Scientist: A proline sits in a loop near the start of our target, a Bacteroidales thioesterase. The target sequence is MKKIKNPWLHEPGYNCICCGPENPVGLHLEFWEDGEDVLTKWTPTQNYQGWIDTLHGGIQSMLLDEVAGWVVTRKLQTTGVTSSMEVKYLKPVSTRDKELVIRARLTRQMRNVAFIEGEIYNSNGEVCTKATLVYFCASKQKAEEMGFRGCELEEGAK

The starting nanobody is QVQLQESGGGLVQSGGSLRLSCAASRNSEDTGVQGWYRQAPGNQRELVASITSNGKITYVDSVKGRFTISRDIAENTVYLQMNSLNPEDTAVYYCKGRLFEELFIVFYWGKGTQVTVSS

Predicted complex (target, then binder):
Amino acid sequence: MKKIKNPWLHEPGYNCICCGPENPVGLHLEFWEDGEDVLTKWTPTQNYQGWIDTLHGGIQSMLLDEVAGWVVTRKLQTTGVTSSMEVKYLKPVSTRDKELVIRARLTRQMRNVAFIEGEIYNSNGEVCTKATLVYFCASKQKAEEMGFRGCELEEGAK
Amino acid sequence: QVQLQESGGGLVQSGGSLRLSCAASRNSEDTGVQGWYRQAPGNQRELVASITSNGKITYVDSVKGRFTISRDIAENTVYLQMNSLNPEDTAVYYCKGRLFEELFIVFYWGKGTQVTVSS
């Protein structure tokens, strides 16, 4: 798998709670491409619990939404906004888990609409949470007007 | 609908000063000027100075200590005070604005103002 470059790192005002590297309350996520999948890894802490030792469902939804947005950026080379998201919580996710893996992939595209599936895996490789997402994508021209200059991979992923 | 008007460019001797202004015509509450960029012949447009909505200011290293960006919110105007100019500062200076256009934030540019610094 190859690490994805963040195309927004030097854009003034960029401070995403998920992927902004200097957001003081952010998750500081980084992303990789693995075939058709885009993925991130994240180790939760007790600061993100809902119930005791249980990762808040809203944080799980935020992780899935973020990875899905990166599918649009990397695979479709544009940007978009979430139109809808359906999340199914299948197993509790522990805030004591050593590492979560969040994966997503494009399943269908219809002009400016992208359909995406995603999952959260716990450190035992079990699927804990699933989502289906619909994104409204900017045209290539609109993305350029928004400052998008393309989403590349880093060389020499390790 | 929204237009940016740069002013204050011109010819100045090395060591001199200029003050650039960028005013946005107001047609909605969500328009704003974010900063200044410049383009010298044969080069790509590069950031000079920016100011975000929460007041964070950024300068390119080559202008730190010499240039100051400021904002007049009431006038919807952003200024670039340029001191201790040298010939390497010669370029067309552009202001960059943003607005909400339906679901997206888009960026737009002024026409530019020429700054020429003679030795």
């Amino acid at each position: 798998m190859k690490k994805i470059k963040n195309p927004w790192l030097h854009e003034p005002g960029y401070n995403c709670i998920c992927c902004g590297p200097e957001n003081p309350v952010g998750l500081h996520l980084e992303f990789w491409e693995d075939g058709e999948d885009v993925l991130t890894k994240w180790t939760p802490t007790q600061n993100y619990q809902g119930w005791i030792d249980t990762l808040h469902g809203g944080i799980q939804s935020m992780l899935l939404d973020e990875v899905a947005g990166w599918v649009v950026t990397r695979k479709l080379q544009t940007t978009g906004v979430t139109s809808s998201m359906e999340v199914k919580y299948l197993k509790p996710v522990s805030t004591r888990d050593k590492e979560l893996v969040i994966r997503a992939r494009l399943t269908r595209q219809m002009r400016n609409v992208a359909f995406i599936e995603g999952e959260i895996y716990n450190s035992n490789g079990e699927v804990c949470t699933k989502a289906t997402l619909v994104y409204f994508c900017a045209s290539k021209q609109k993305a350029e007007e928004m400052g998008f200059r393309g989403c590349e991979l880093e060389e020499g992923a390790k | 609908q929204v237009q940016l008007q740069e002013s204050g460019g011109g010819l100045v001797q090395s060591g001199g000063s200029l003050r650039l202004s960028c005013a946005a015509s107001r047609n909605s509450e969500d328009t704003g000027v974010q900063g200044w960029y410049r383009q010298a012949p044969g080069n790509q447009r590069e950031l000079v100075a920016s100011i975000t909505s929460n007041g964070k200011i950024t300068y390119v290293d080559s202008v730190k200590g010499r240039f100051t960006i400021s904002r007049d919110i009431a006038e919807n105007t952003v200024y670039l005070q340029m001191n201790s100019l040298n010939p390497e500062d010669t370029a067309v200076y552009y202001c960059k604005g943003r607005l909400f256009e339906e679901l997206f934030i888009v960026f737009y540019w002024g026409k530019g103002t020429q700054v020429t610094v003679s030795s």

Colleague: Numbering runs sequentially along each chain, not by an antibody scheme. Every structure and outcome here is computed, and none is backed by experiment.

Scientist: Take S50→I + L103→M + F104→M, in the binder's CDR2 and CDR3. How does its affinity compare with the start's?

Colleague: It is predicted to fall short. Neither design settles into a reliable position on the target, so no contacts can explain the difference.

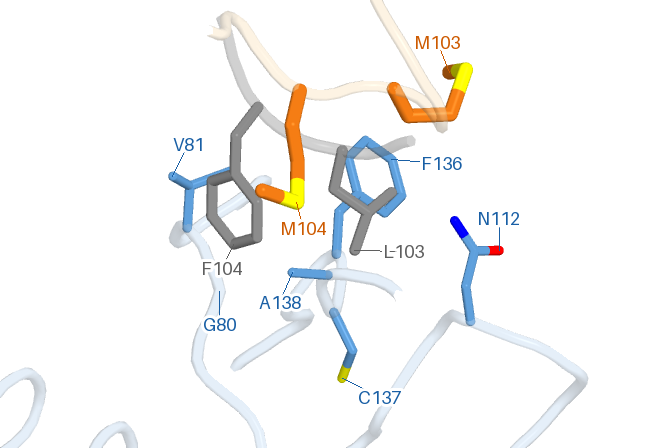
F104→M and L103→M near target G80, V81 and F136, with the old binder overlaid on the new pose, old side chains gray, new ones orange and target residues blue. Only one of the repeated predictions is pictured each time, with dashes for its possible hydrogen bonds; the text follows the consensus of the predictions, so the two can differ.

Scientist: Assume E101→Y is introduced in CDR3 of the start, whose contacts are unknown. Is binding predicted to drop?

Colleague: Yes. A negative charge gives way to an aromatic ring, but the placement remains too uncertain to say why that hurts.

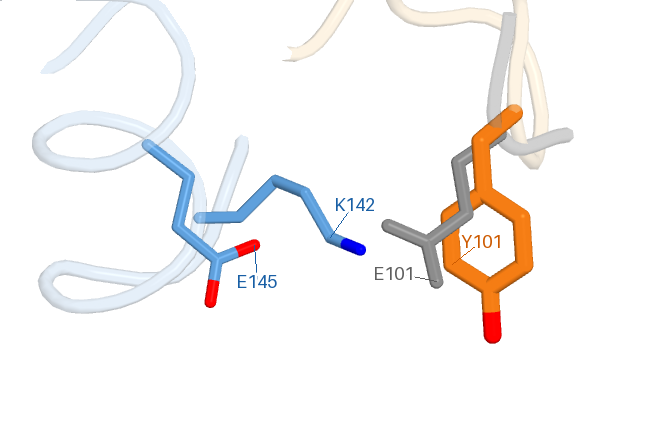
E101→Y with target K142 and E145.

Scientist: How does T52→L, in CDR2 of that same start, alter the interaction?

Colleague: The predicted interaction is enhanced. A credible pose appears, with L52 against target G13. Glycine leaves its backbone exposed, and the longer, nonpolar leucine plausibly covers it better than threonine. This becomes the best design so far.

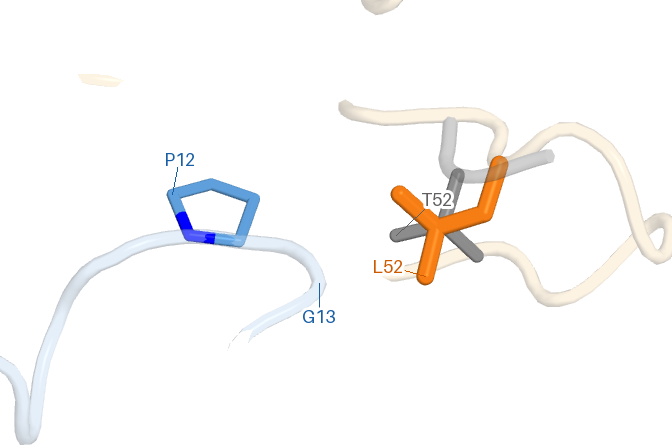
T52→L with target P12 and G13.

Scientist: Consider E29→S + L99→G + L103→I + F104→W. Binder E29 and L99 have no lasting contact. L103 touches target V81 and F136, while F104 lies against G80, V81, F136, A138, K142 and M146. Does this compromise binding?

Colleague: No, it's a predicted improvement, and all four carry forward. W104 keeps those neighbors and adds C137, I103 touches only F136, and S29 and G99 stay clear. The larger ring may fill this mostly nonpolar patch better, though its share of the gain isn't isolated.

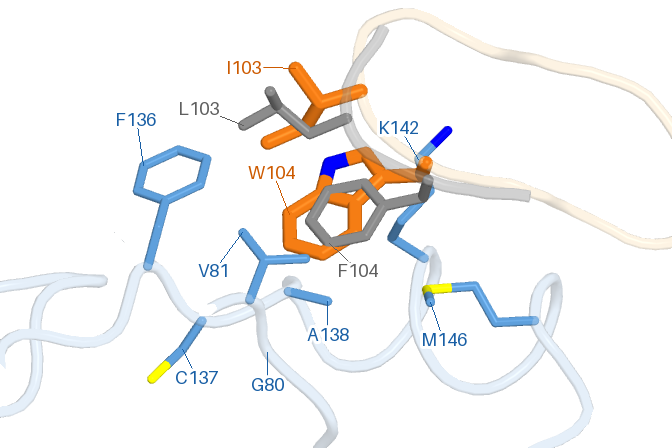
F104→W and L103→I with target G80, V81, F136, C137, A138, K142 and M146.

Scientist: Binder S28, in CDR1, makes no regular contact with the target. Does S28→D weaken binding?

Colleague: No, predicted binding looks about the same. The aspartate finds no partner either, so its charge probably matters little. S28 stays.

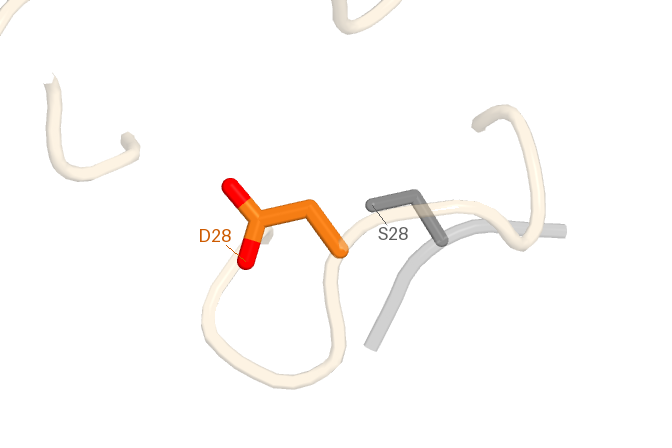
S28→D, with the old binder overlaid on the new pose and no target residue near enough to draw.

Scientist: In CDR3, I105 just grazes target M146. Is the I105→L variant stronger or weaker than the best design so far?

Colleague: Stronger in the prediction, so it is kept. Leucine also only grazes M146, but binder Q34 gains a hydrogen bond to the backbone of target P12. Moving the side chain's branch point may let the binder settle differently.

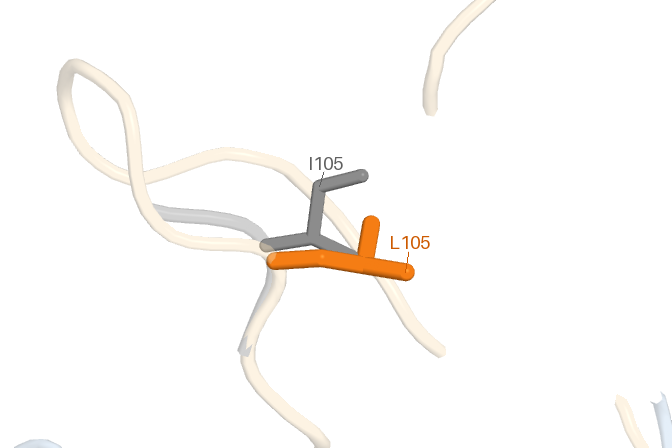
I105→L, with no target residue near enough to draw.

Scientist: Binder S50 rests against target P12, and L105 brushes M146. How does S50→I + L105→K compare with the best design so far?

Colleague: It falls far short in predicted affinity, and the pose becomes unreliable. Isoleucine may crowd the proline, or lysine's charge may be unwelcome near the methionine. This variant can't separate the two.

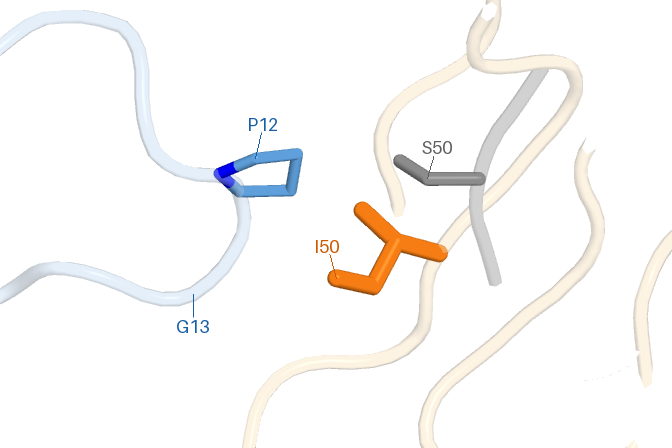
S50→I with target P12 and G13.

Scientist: Assume S50→V alone, at that same contact with P12. Is binding predicted to drop?

Colleague: No, it stays about level. Valine still meets P12, although binder L47 loses touch with that proline and Q34 loses its hydrogen bond. A small side chain seems sufficient, with or without a hydroxyl. S50 is retained.

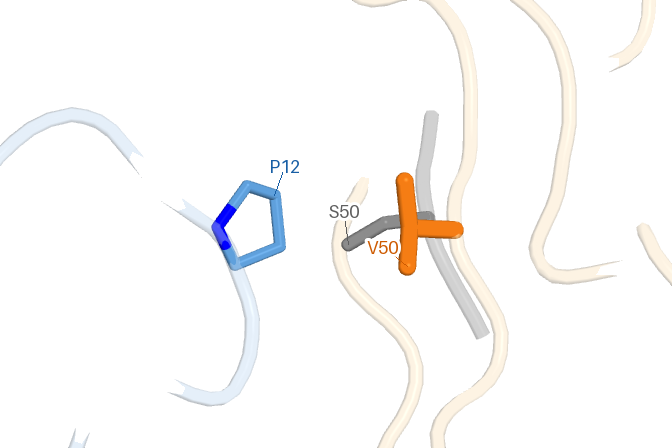
S50→V with target P12.

Scientist: Binder W104 covers the patch around target V81, A138 and M146, and V106 leans on E145. What does W104→E + V106→W do to the interaction?

Colleague: The modelled interaction is greatly diminished, leaving no dependable pose. Burying glutamate in a largely nonpolar patch would be costly, and tryptophan may not fit at 106. Either could be responsible.

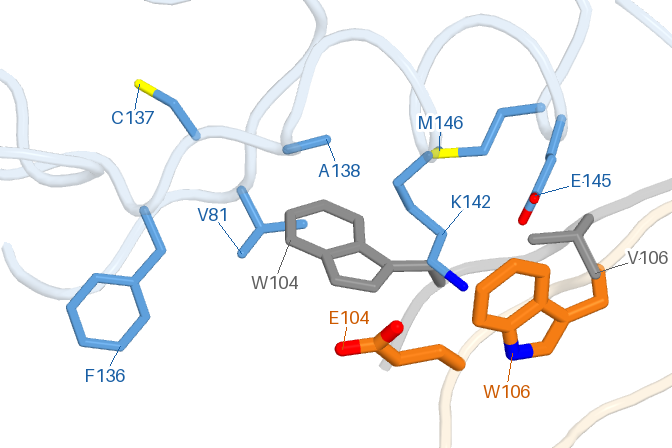
W104→E and V106→W, overlaid on the earlier design's pose, with target V81, F136, K142, E145 and M146.

Scientist: Binder L52 now lies across target P12 and G13, while I103 skims V81. Does L52→P + I103→G compromise binding?

Colleague: Yes, severely in the prediction, which no longer places the binder with confidence. Proline restricts the backbone and lacks leucine's reach, while glycine may loosen CDR3. Both are plausible causes.

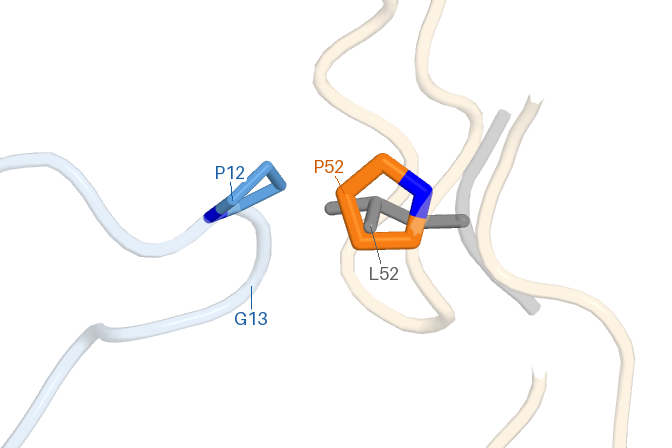
L52→P with target P12 and G13.

Scientist: Back to the serine against target P12: does S50→E weaken binding?

Colleague: Yes, predicted binding falls sharply and the pose is lost. Since valine is tolerated, the likely trouble is a longer, charged side chain against the proline ring, perhaps worsened by neighboring target E11.

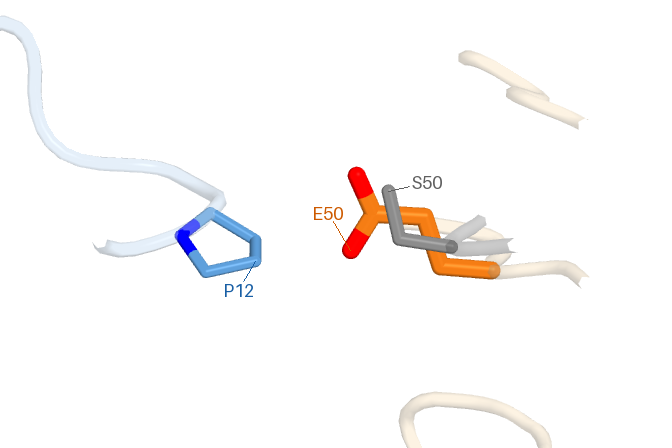
S50→E with target P12.

Scientist: Binder F107 sits against target E11, M146 and G147, and forms a backbone-to-backbone hydrogen bond with E145. L52 covers P12 and G13. Does L52→I + F107→Y make a stronger or weaker binder?

Colleague: A much weaker one, as predicted. Yet both positions keep their contacts, and Y107 adds a hydrogen bond to E11. Elsewhere, binder L47 and Q34 lose their hold on P12, but S50→V loses the same at no clear cost, so the contacts don't explain this drop. An extra hydrogen bond doesn't guarantee a gain.

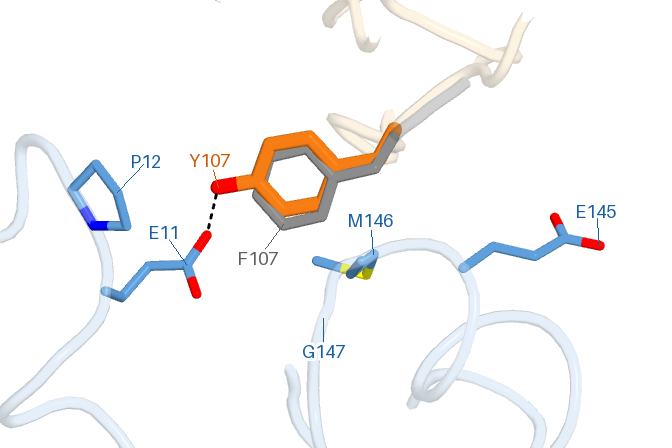
F107→Y with target E11, P12, E145, M146 and G147.

Scientist: Neither G32 in CDR1 nor F100 in CDR3 stays in touch with the target. How does G32→E + F100→W compare with the best design so far?

Colleague: It is predicted to outperform it, and both carry forward. Neither new residue engages the target. An effect on loop shape is possible, but the contacts offer no explanation.

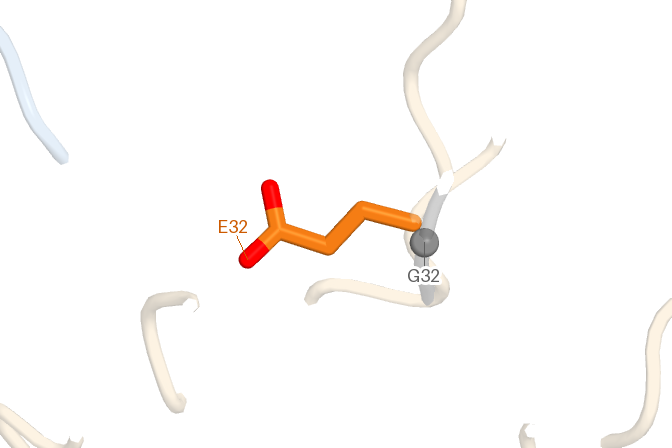
G32→E, with no target residue near enough to draw.

Scientist: Assume L52→N + K96→L + I103→T. Binder L52 covers target P12 and G13, K96 forms a salt bridge with E11, and I103 lightly touches V81. Is binding predicted to drop?

Colleague: Yes, steeply, and no trustworthy pose remains. Leucine cannot pair with E11's charge, and two nonpolar contact residues turn polar. Any of these could contribute.

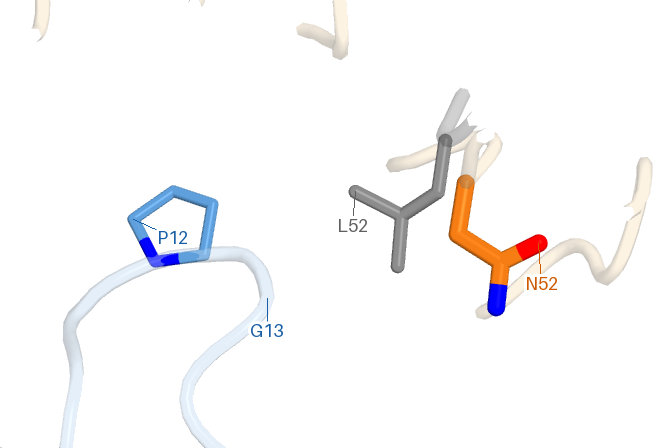
L52→N with target P12 and G13.

Scientist: Binder E101 forms a salt bridge with target K142, though it also sits near the like-charged E145. V106 touches E145, and F107 lies among E11, M146 and G147. How does E101→Y + V106→Y + F107→N alter the interaction?

Colleague: It is greatly diminished in the prediction, and the placement becomes uncertain. The variant gives up a charge pair and an aromatic contact while adding bulk at 106. E101→Y also hurts on its own in the starting design, which suggests the glutamate is useful despite E145.

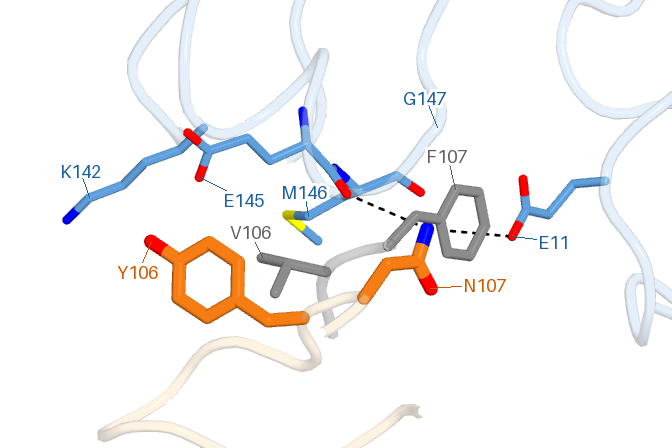
F107→N and V106→Y with target E11, K142, E145, M146 and G147.

Scientist: Consider Q34→E + L52→F + W104→G + L105→W. Binder Q34 now only brushes target E11 and P12, L52 covers P12 and G13, W104 fills its patch, and L105 grazes M146. Does this compromise binding?

Colleague: Yes, the predicted loss is large, with no convincing pose. Glycine would empty the broad patch under W104, E34 could repel E11, and the new rings may crowd their neighbors. Their effects can't be untangled.

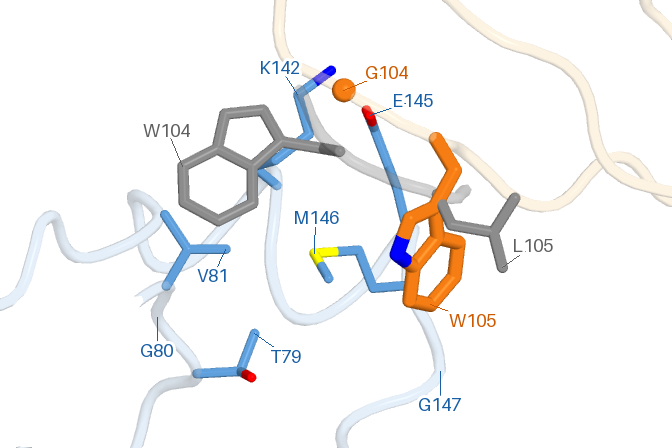
W104→G and L105→W, overlaid on the earlier design's pose, with target G80, V81, K142, E145 and M146.

Scientist: Binder D30 and T31, in CDR1, have no persistent contact, while R98 in CDR3 hydrogen-bonds to the backbone of target P12. Does D30→S + T31→V + R98→K weaken binding?

Colleague: No, it is predicted to strengthen it, and all three are kept. None of the new residues holds a contact, so the arginine's hydrogen bond appears dispensable here. The contacts don't account for the gain.

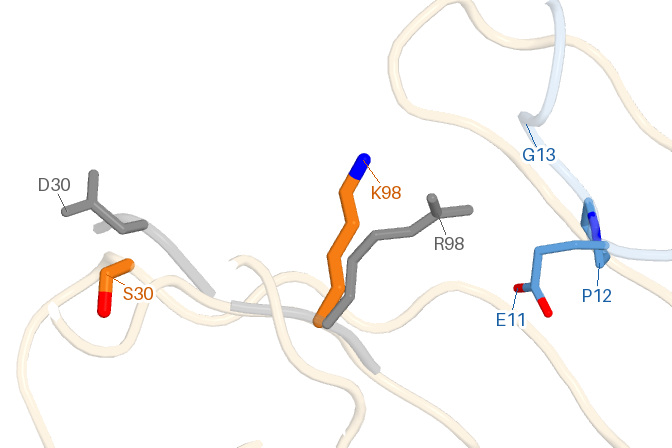
R98→K and D30→S with target E11, P12 and G13.

Scientist: Which design comes out best overall?

Colleague: That one, with a confidently modelled interface and predicted binding far better than the start's. It carries E29→S + D30→S + T31→V + G32→E + T52→L + R98→K + L99→G + F100→W + L103→I + F104→W + I105→L. Its sequence is QVQLQESGGGLVQSGGSLRLSCAASRNSSSVEVQGWYRQAPGNQRELVASILSNGKITYVDSVKGRFTISRDIAENTVYLQMNSLNPEDTAVYYCKGKGWEEIWLVFYWGKGTQVTVSS

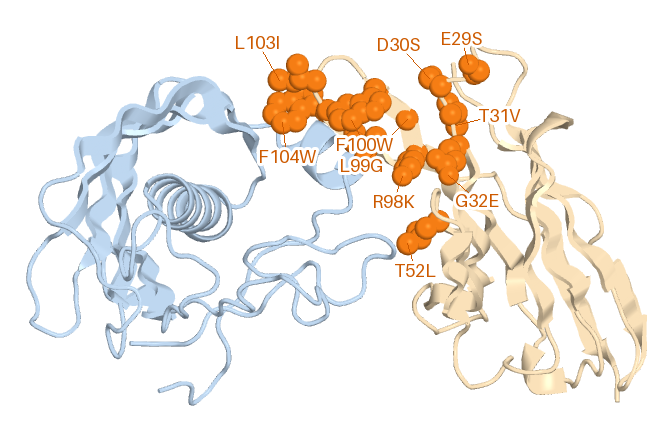
The whole final complex, with the target pale blue, the binder pale orange and side chains that differ from the start as orange spheres.

Scientist: What does this target want from a binder?

Colleague: The predictions favor close, uncharged cover for the target's P12 and G13: leucine at binder position 52, a small residue such as serine or valine at 50, and framework L47 alongside.

In CDR3, they favor a large aromatic, W104, on the patch formed by target G80, V81, C137, A138, K142 and M146. Compact V106 rests on target E145, while F107 lies against E11, M146 and G147 and bonds to E145's backbone. Binder K96 and E101 supply opposite charges for target E11 and K142. Leucine is preferred to isoleucine at 105, despite its light contact.

They argue against glutamate at 50. More tentatively, since the evidence comes mostly from combined substitutions, they disfavor replacing L52 or F107, shrinking or charging 104, enlarging 106, and giving up either salt bridge.